Scientist: The target is a DUF3224 domain-containing protein from Planctomycetota: MRIQCEGWWQQEFLGKQAMEPLSLDFRDGAISGSGRDVVGPFTMTGMIREGSVAIDKQYVGQHSARYLGQFDGEGSMQGTWHIGTMTGPWMIYLRGKNAAGADVADVRIVGE

The starting binder is a nanobody, numbered sequentially along its chain: EVQLVESGGGLVQAGGSLRLSCVASGIIDDSILMAWYRQPPGNERDWVATIFIGVPAYADSVKGRFTVSRDNAKNTLYLQMNSLEPEDTATYYCWDDDAKIWGQGTLVTVSS

Structure prediction before any mutation:
Amino acid sequence: MRIQCEGWWQQEFLGKQAMEPLSLDFRDGAISGSGRDVVGPFTMTGMIREGSVAIDKQYVGQHSARYLGQFDGEGSMQGTWHIGTMTGPWMIYLRGKNAAGADVADVRIVGE
Amino acid sequence: EVQLVESGGGLVQAGGSLRLSCVASGIIDDSILMAWYRQPPGNERDWVATIFIGVPAYADSVKGRFTVSRDNAKNTLYLQMNSLEPEDTATYYCWDDDAKIWGQGTLVTVSS
Repeated sequence: MRIQCEGWWQQEFLGKQAMEPLSLDFRDGAISGSGRDVVGPFTMTGMIREGSVAIDKQYVGQHSARYLGQFDGEGSMQGTWHIGTMTGPWMIYLRGKNAAGADVADVRIVGE
Repeated sequence: EVQLVESGGGLVQAGGSLRLSCVASGIIDDSILMAWYRQPPGNERDWVATIFIGVPAYADSVKGRFTVSRDNAKNTLYLQMNSLEPEDTATYYCWDDDAKIWGQGTLVTVSS
């Protein structure tokens, strides 16, 4: 199930940084997708298992970040990102539309 | 053990420019948050600029006038200061957030 998402990450000095666009595909607990933010384009690969979220975010030709967190079962994932010793919060909202432009209202199944 | 050495401070007239350098004795890379702070005479140390993962951030008082950058091959952090004002007079310090260390500082004096 592919979802156009809204998301951000935050760092004390850099502030809140939007991830736009952000497109994630959820299949059998696996997460895959791509997006862009102030650093540049990236890919994401990871898993949801029993509400726990682990994502490897790879900036194209640059560093990577590890996203660890929880899916709330209601359309939000949130947690902490990690790059070396640095960490900060992130949030992803699963509030996008499918390819036909319909709202994807029941995102609770992404963890199934 | 990492050490930081700032240089490039001096006396400059208002409206002038200076470039500060901070040479690290150890290897620095984009995953290491580095920053410039300044301490005006008789005042506390204030944040000026940060760079992390190629993304700069600035205090409001210096936005548009100062530019932070780094050259990882030279283990050097820079602060380009343009359109200097008397209020920019301070000792400028380099900060390595991974090592939790300060440089010894370089004095900038801006005359009217």

How does it sit?

Colleague: Mostly through CDR2. The binder's Phe52, Ile53, Val55 and Ala57 cover a largely hydrophobic target patch that includes Trp9, Leu14, Val39, Trp81 and Ile83. Binder Leu33, Trp47, Thr50 and Ala57 gather around target Phe13, and Asp98 in CDR3 hydrogen-bonds to target Thr85. All structures and outcomes here are computed, not measured.

Scientist: Take the binder's valine 55 to tryptophan, proline 56 to tyrosine and aspartate 98 to histidine. Val55 meets target Leu14 and Val38, Pro56 grazes Leu14, and Asp98 bonds to Thr85. Is predicted binding increased, decreased or unchanged?

Colleague: Sharply decreased, with no reliable placement on the target. Two new aromatics may crowd CDR2, though any of the mutations could be responsible.

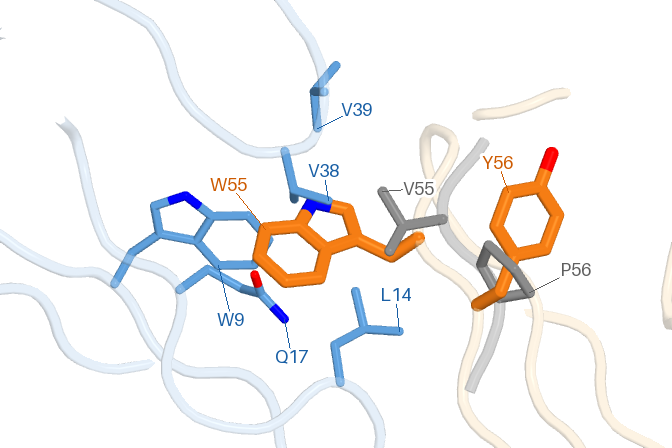
Valine 55 to tryptophan and proline 56 to tyrosine, overlaid on the earlier pose near target Leu14, Val38 and Val39, with old side chains gray, new ones orange and target residues blue. Each close-up shows one of several predicted models, with close polar atoms joined by dashes; some don't hold up in repeat predictions, and the text doesn't count them.

Scientist: What's the verdict on lysine 100 to glutamine, at a CDR3 position with no lasting target contact?

Colleague: Neutral. Predicted binding is about the same. Gln100 also stays clear, so the charge seems unimportant. We keep the starting design.

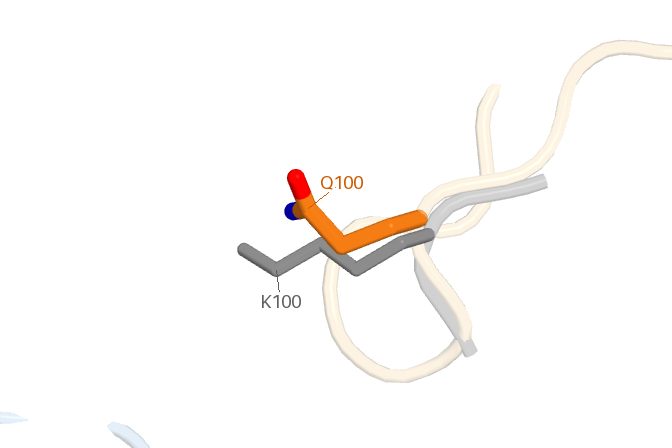
Lysine 100 to glutamine, with no target residue close enough to draw.

Scientist: Give me a call on leucine 33 to phenylalanine, phenylalanine 52 to valine and aspartate 98 to asparagine. Leu33 touches target Phe13 and Met86; Phe52 spans Gln11, Leu14, Trp81, Ile83 and Met86; Asp98 bonds to Thr85.

Colleague: Cut; modelled binding is far worse, and the pose is uncertain. Valine probably cannot fill the ring's space, but that mutation isn't tested alone.

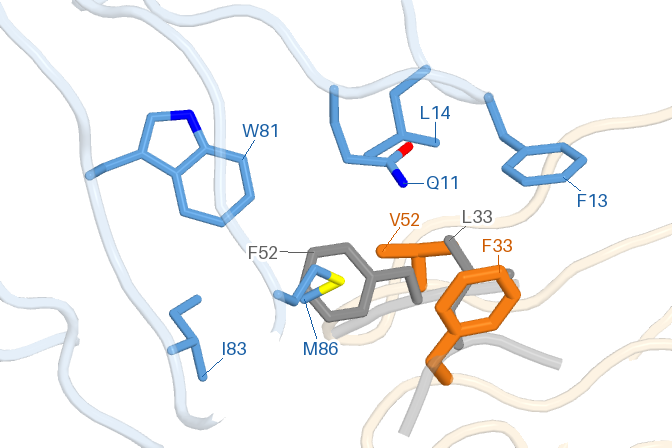
Phenylalanine 52 to valine and leucine 33 to phenylalanine, near target Phe13, Trp81 and Met86.

Scientist: How would you classify isoleucine 53 to phenylalanine? Ile53 lies against target Trp9, Val39, His63 and Ile83.

Colleague: Predicted binding is greatly decreased, and no dependable pose emerges. Both residues are hydrophobic, so the ring's size or shape is the likely problem.

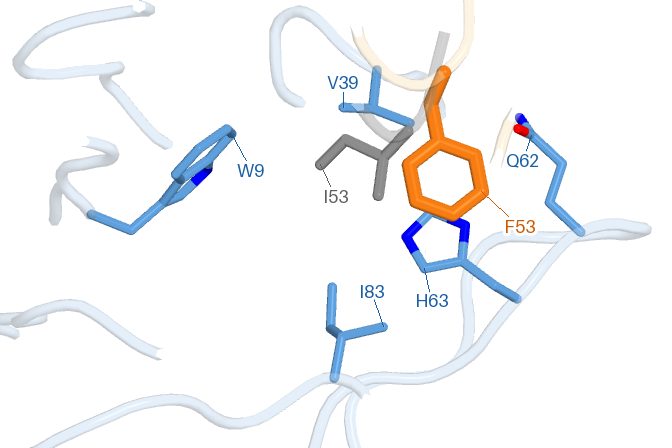
Isoleucine 53 to phenylalanine, among target Trp9, Val39, His63 and Ile83.

Scientist: Your verdict on leucine 33 to phenylalanine, phenylalanine 52 to leucine and aspartate 97 to lysine? Leu33 and Phe52 have those same contacts, and Asp97 brushes target Met86.

Colleague: Unfavourable, with much weaker predicted binding and no settled pose. Moving the ring from 52 to 33 may spoil the fit, though the charge reversal could also matter.

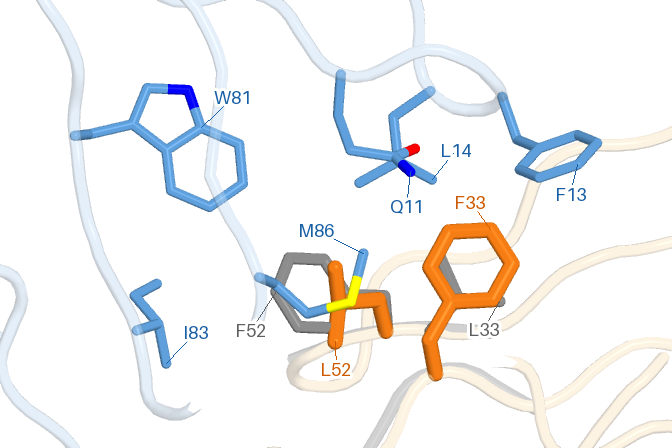
Phenylalanine 52 to leucine and leucine 33 to phenylalanine, overlaid on the earlier pose near target Phe13, Trp81 and Met86.

Scientist: Keep, cut or indifferent on isoleucine 28 to threonine? Ile28, in CDR1, has no steady partner on the target.

Colleague: Keep; predicted binding improves, making this the current lead. Thr28 has no partner either, but binder Ile32 now reaches target His63, Ile83 and Met86. Phe52 and Ile53 release target Ile83, and Ile53 also leaves Trp9. The effect looks indirect, perhaps a resettling of CDR1.

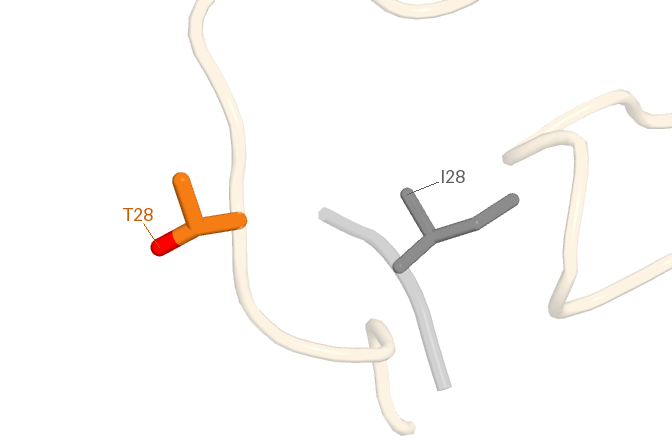
Isoleucine 28 to threonine, with the old binder overlaid on the new pose and no target residue close enough to draw.

Scientist: Classify aspartate 29 to phenylalanine, valine 55 to leucine and alanine 99 to serine. Only Val55 holds the target, at Leu14, Val38 and now Val39.

Colleague: Computed binding is heavily decreased, without a trustworthy pose. Leucine may be too long for that spot, or Phe29 may disturb CDR1.

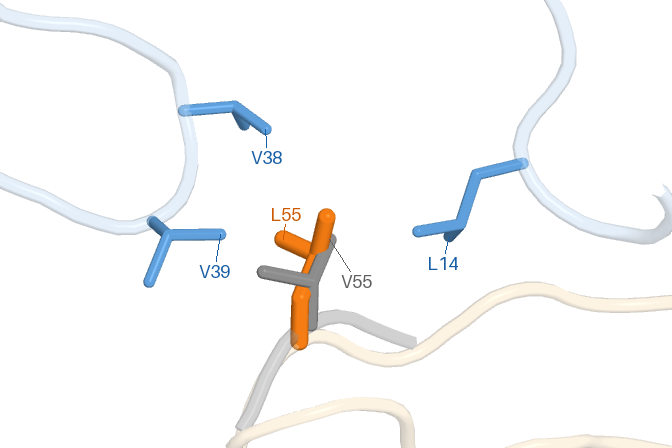
Valine 55 to leucine, beside target Leu14, Val38 and Val39.

Scientist: What's the verdict on serine 31 to proline, methionine 34 to leucine and aspartate 97 to glutamate? Of these, only Asp97 rests on the target, at Met86.

Colleague: Favourable: predicted binding improves, and all three enter the current lead. Pro31 grazes target His63, Glu97 stays on Met86, and Leu34 makes no steady contact. Binder Ile53 gains target Tyr59, while Phe52 loses Met86. Proline may steady CDR1, but the credit can't be divided.

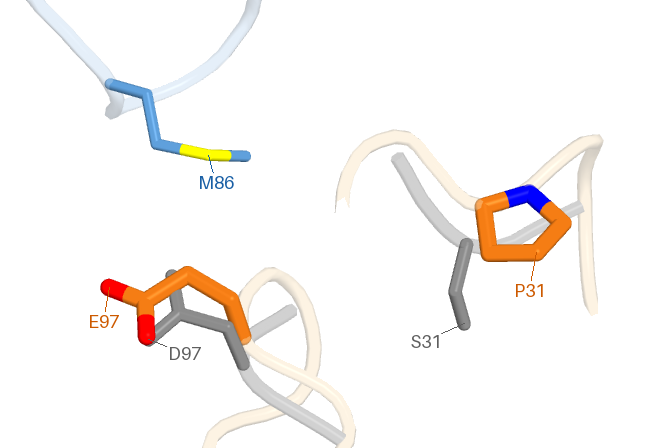
Aspartate 97 to glutamate and serine 31 to proline, with target Met86.

Scientist: Your call on aspartate 30 to tyrosine, leucine 33 to glutamine and valine 55 to isoleucine? Asp30's backbone hydrogen-bonds to target His63, Leu33 touches Phe13 and Met86, and Val55 meets Leu14, Val38 and Val39.

Colleague: Cut; predicted binding worsens greatly. Yet all those contacts persist, Tyr30 also leans on target His63, and Gln33 hydrogen-bonds to Gln11. Only binder Ile53's contact with target Tyr59 goes. The contacts hardly explain the drop, though burying a polar amide at 33 may be costly.

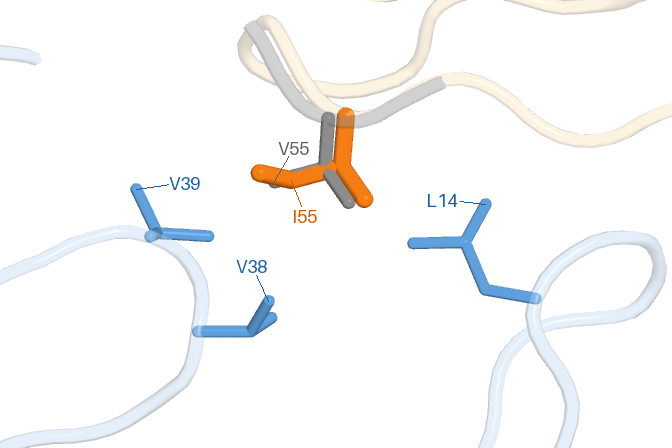
Valine 55 to isoleucine, against target Leu14, Val38 and Val39.

Scientist: Does isoleucine 32 to valine increase predicted binding, decrease it or leave it unchanged? Ile32 currently sits on target Ile83 and Met86.

Colleague: Essentially unchanged, so the current lead stands. Val32 keeps both and adds target His63, while binder Ile53 loses target Tyr59. Either branched side chain seems to fit.

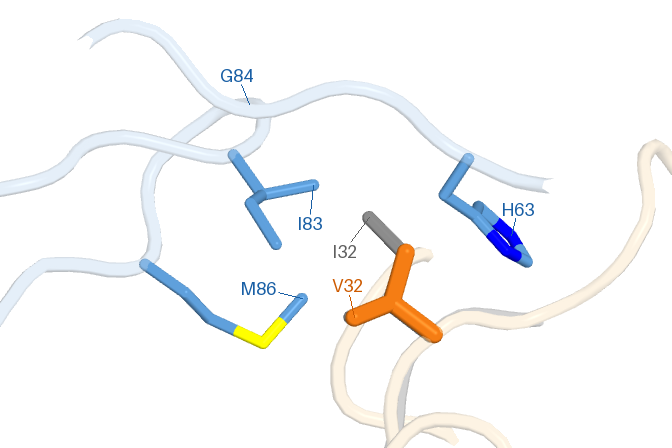
Isoleucine 32 to valine, near target His63, Ile83 and Met86.

Scientist: And the verdict on leucine 33 to tyrosine, at the position touching target Phe13 and Met86?

Colleague: Unfavourable, with far weaker modelled binding. Tyr33 keeps both partners, but binder Thr50 loses target Phe13 and Ile53 loses Tyr59. The larger ring probably displaces its neighbours, which would also fit the variants carrying Phe33.

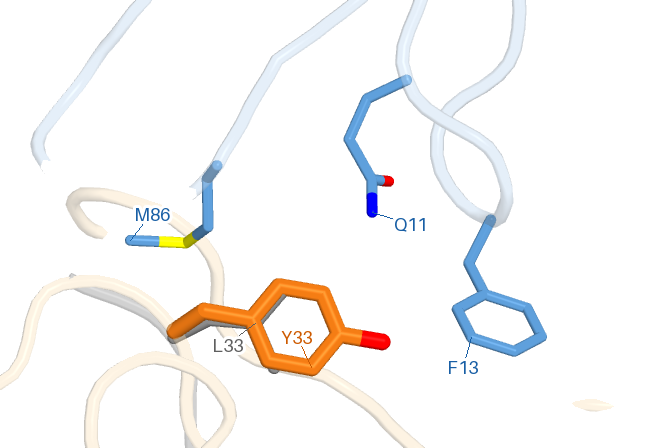
Leucine 33 to tyrosine, near target Gln11, Phe13 and Met86.

Scientist: Give me a call on aspartate 30 to asparagine, proline 31 to valine and isoleucine 53 to threonine. Asp30 and Pro31 meet target His63; Ile53 touches Val39, Tyr59 and His63.

Colleague: Cut; predicted binding is much worse. Asn30 and Val31 come away from the target, Thr53 misses target Tyr59, and binder Leu33 loses target Phe13. A looser CDR1 and a smaller, more polar residue at 53 may both contribute.

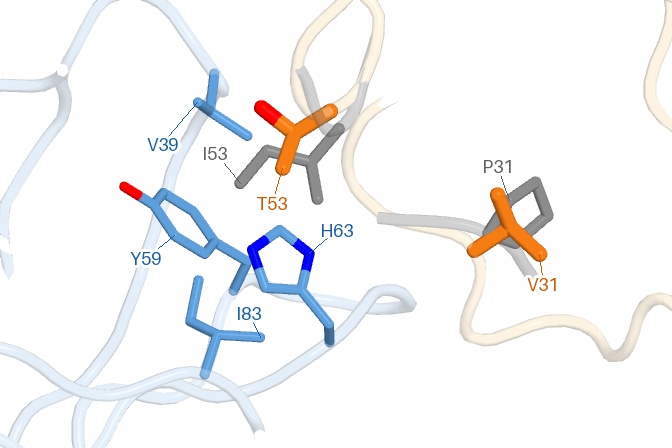
Isoleucine 53 to threonine and proline 31 to valine, with target Val39, Tyr59, His63 and Ile83.

Scientist: Classify aspartate 29 to threonine, isoleucine 32 to valine and isoleucine 53 to leucine. Asp29 has no steady contact, Ile32 touches target Ile83 and Met86, and Ile53 touches Val39, Tyr59 and His63.

Colleague: Predicted binding is increased, and this variant becomes the current lead. Val32 adds target His63, Leu53 adds Ile83, and Asp98 settles against Met86; Thr29 stays clear. Val32 alone is neutral, so the gain presumably comes from Leu53's fuller packing, from Thr29 or from the combination.

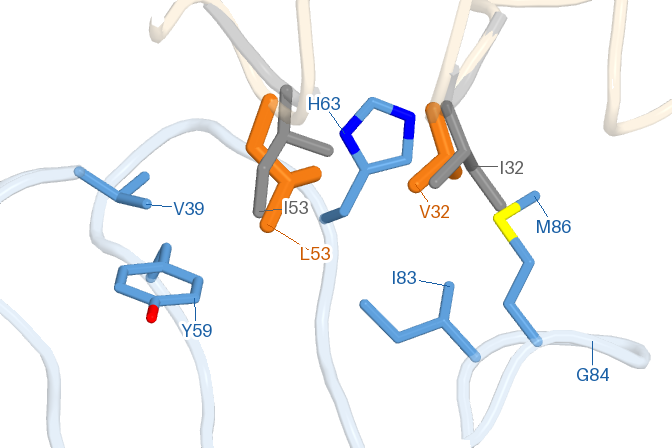
Isoleucine 53 to leucine and isoleucine 32 to valine, around target Tyr59, His63, Ile83 and Met86.

Scientist: What's the verdict on valine 32 to glutamine, leucine 53 to asparagine and glutamate 97 to valine? Val32 and Leu53 share target His63 and Ile83, and Glu97 rests on Met86.

Colleague: Strongly unfavourable in the prediction, with no convincing pose. Two polar amides probably suit this greasy patch poorly, though Val97 may contribute.

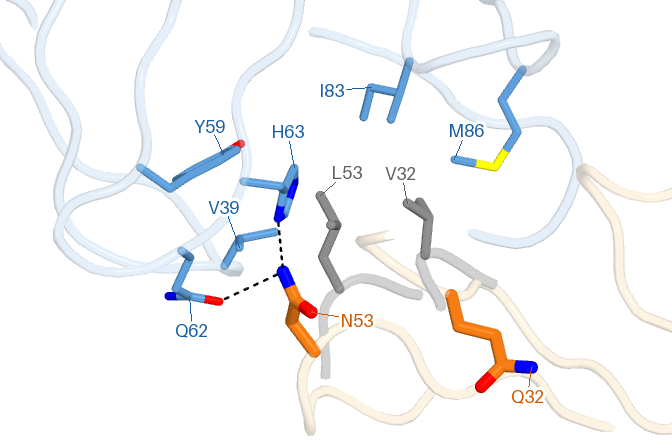
Leucine 53 to asparagine and valine 32 to glutamine, near target Val39, His63, Ile83 and Met86.

Scientist: Keep, cut or indifferent on aspartate 30 to histidine, leucine 53 to lysine and glutamate 97 to aspartate? Asp30 holds target His63, Leu53 sits among Val39, Tyr59, His63 and Ile83, and Glu97 touches Met86.

Colleague: Cut; expected binding falls steeply, and the placement is unreliable. Burying lysine's charge is a plausible cause, although it isn't isolated.

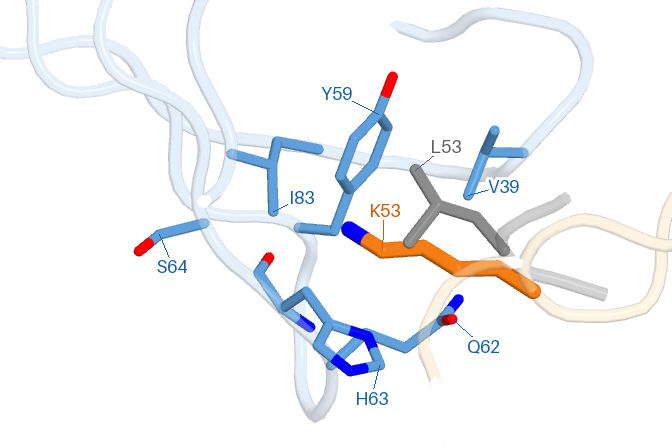
Leucine 53 to lysine, overlaid on the earlier pose near target Val39, Tyr59, His63 and Ile83.

Scientist: How do you classify threonine 50 to valine, phenylalanine 52 to serine and leucine 53 to phenylalanine? Thr50 touches target Phe13, Phe52 now covers Trp9, Gln11, Leu14 and Trp81, and Leu53 sits as before.

Colleague: Modelled binding is greatly decreased, with no clear pose. Serine likely leaves a cavity, and Phe53 already fares badly alone in the starting design.

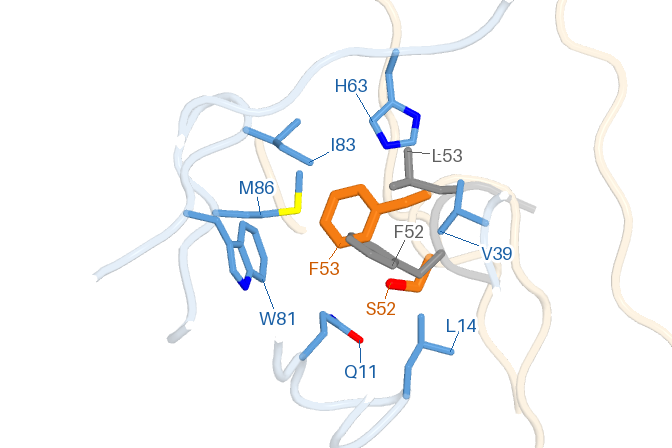
Leucine 53 to phenylalanine and phenylalanine 52 to serine, near target Leu14, Val39, His63 and Trp81.

Scientist: Your verdict on valine 32 to leucine, valine 55 to leucine and alanine 57 to leucine? Val32 touches target His63, Ile83 and Met86; Val55 touches Leu14, Val38 and Val39; Ala57 touches Phe13 and Leu14.

Colleague: Unfavourable, with much weaker predicted binding and no firm placement. Each mutation adds bulk where the surfaces already meet, so crowding seems likely.

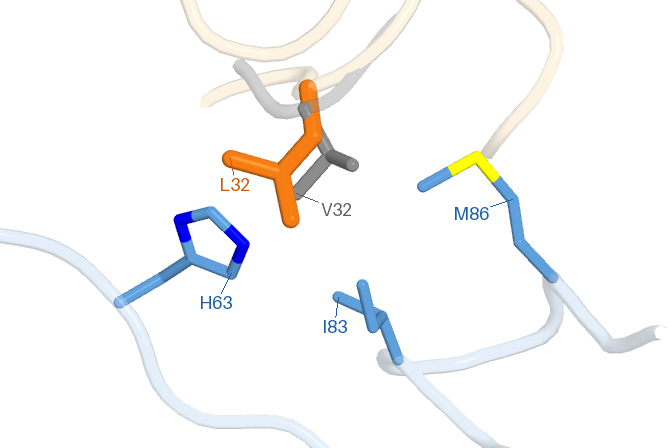
Valine 32 to leucine, beside target His63, Ile83 and Met86.

Scientist: Your call on proline 31 to glutamine? Pro31 only skims target His63.

Colleague: Cut; predicted binding worsens markedly. Gln31 does lie against target His63 and Ile83, Phe52 regains Met86, and Asp98 bonds to Thr85. But binder Asp30 and Val32 both lose target His63, including the backbone hydrogen bond. Proline's value probably lies in shaping the loop.

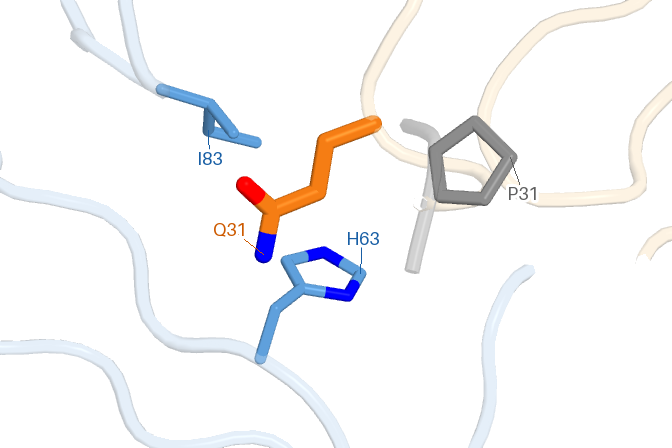
Proline 31 to glutamine, near target His63 and Ile83.

Scientist: Classify valine 55 to tryptophan on its own. Val55 still meets target Leu14, Val38 and Val39.

Colleague: Predicted binding is sharply decreased. Trp55 keeps target Leu14 and Val38 but loses Val39, and binder Asp98 leaves target Met86. The ring seems too large to nestle where valine does.

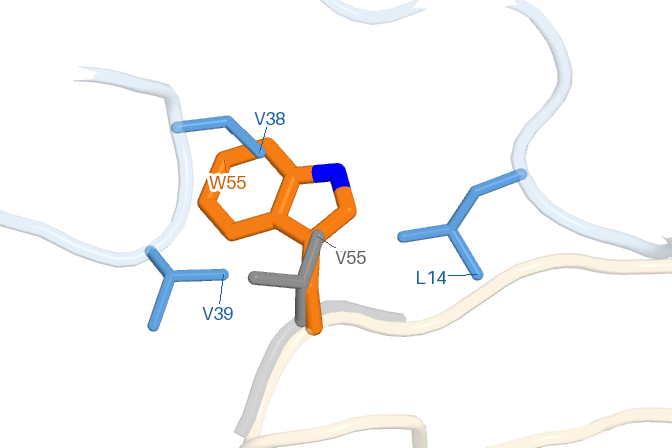
Valine 55 to tryptophan, beside target Leu14, Val38 and Val39.

Scientist: Which design comes out best overall?

Colleague: The current lead, carrying Thr28, Thr29, Pro31, Val32, Leu34, Leu53 and Glu97. It is predicted to bind far better than the start, with a confidently modelled interface.

Its sequence is: EVQLVESGGGLVQAGGSLRLSCVASGITTDPVLLAWYRQPPGNERDWVATIFLGVPAYADSVKGRFTVSRDNAKNTLYLQMNSLEPEDTATYYCWDEDAKIWGQGTLVTVSS

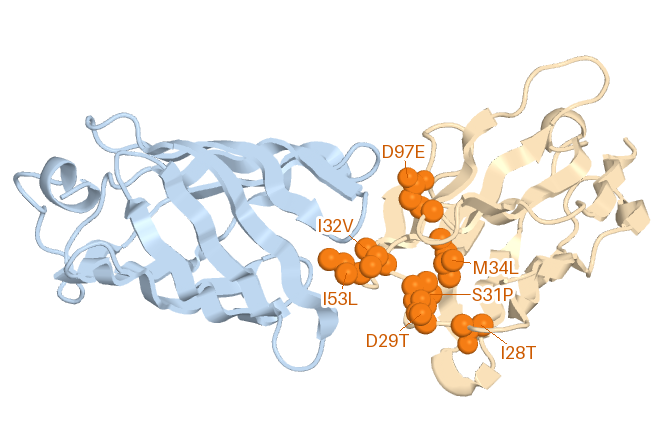
The final complex, with the target pale blue, the binder pale orange and side chains that differ from the start as orange spheres.

Scientist: So what does this target want from a binder?

Colleague: The predictions favour closely fitted hydrophobic packing. In CDR2, that means binder Phe52 over target Trp9, Gln11, Leu14 and Trp81, leucine at 53 against Val39, Tyr59, His63 and Ile83, and compact residues at 55 and 57 beside Leu14. Binder Leu33, Trp47 and Thr50 surround target Phe13.

In CDR1, they favour Thr28, Pro31 and valine or isoleucine at 32, with Asp30's backbone bonded to target His63. Binder Glu97 and Asp98 rest against target Met86.

They disfavour aromatics at binder positions 33, 53 and 55, and replacing Pro31. Shrinking Phe52 or putting polar side chains at 32, 33 or 53 also looks costly, although that evidence comes only from combined mutations. Extra contacts are not expected to help if they disturb the surrounding fit.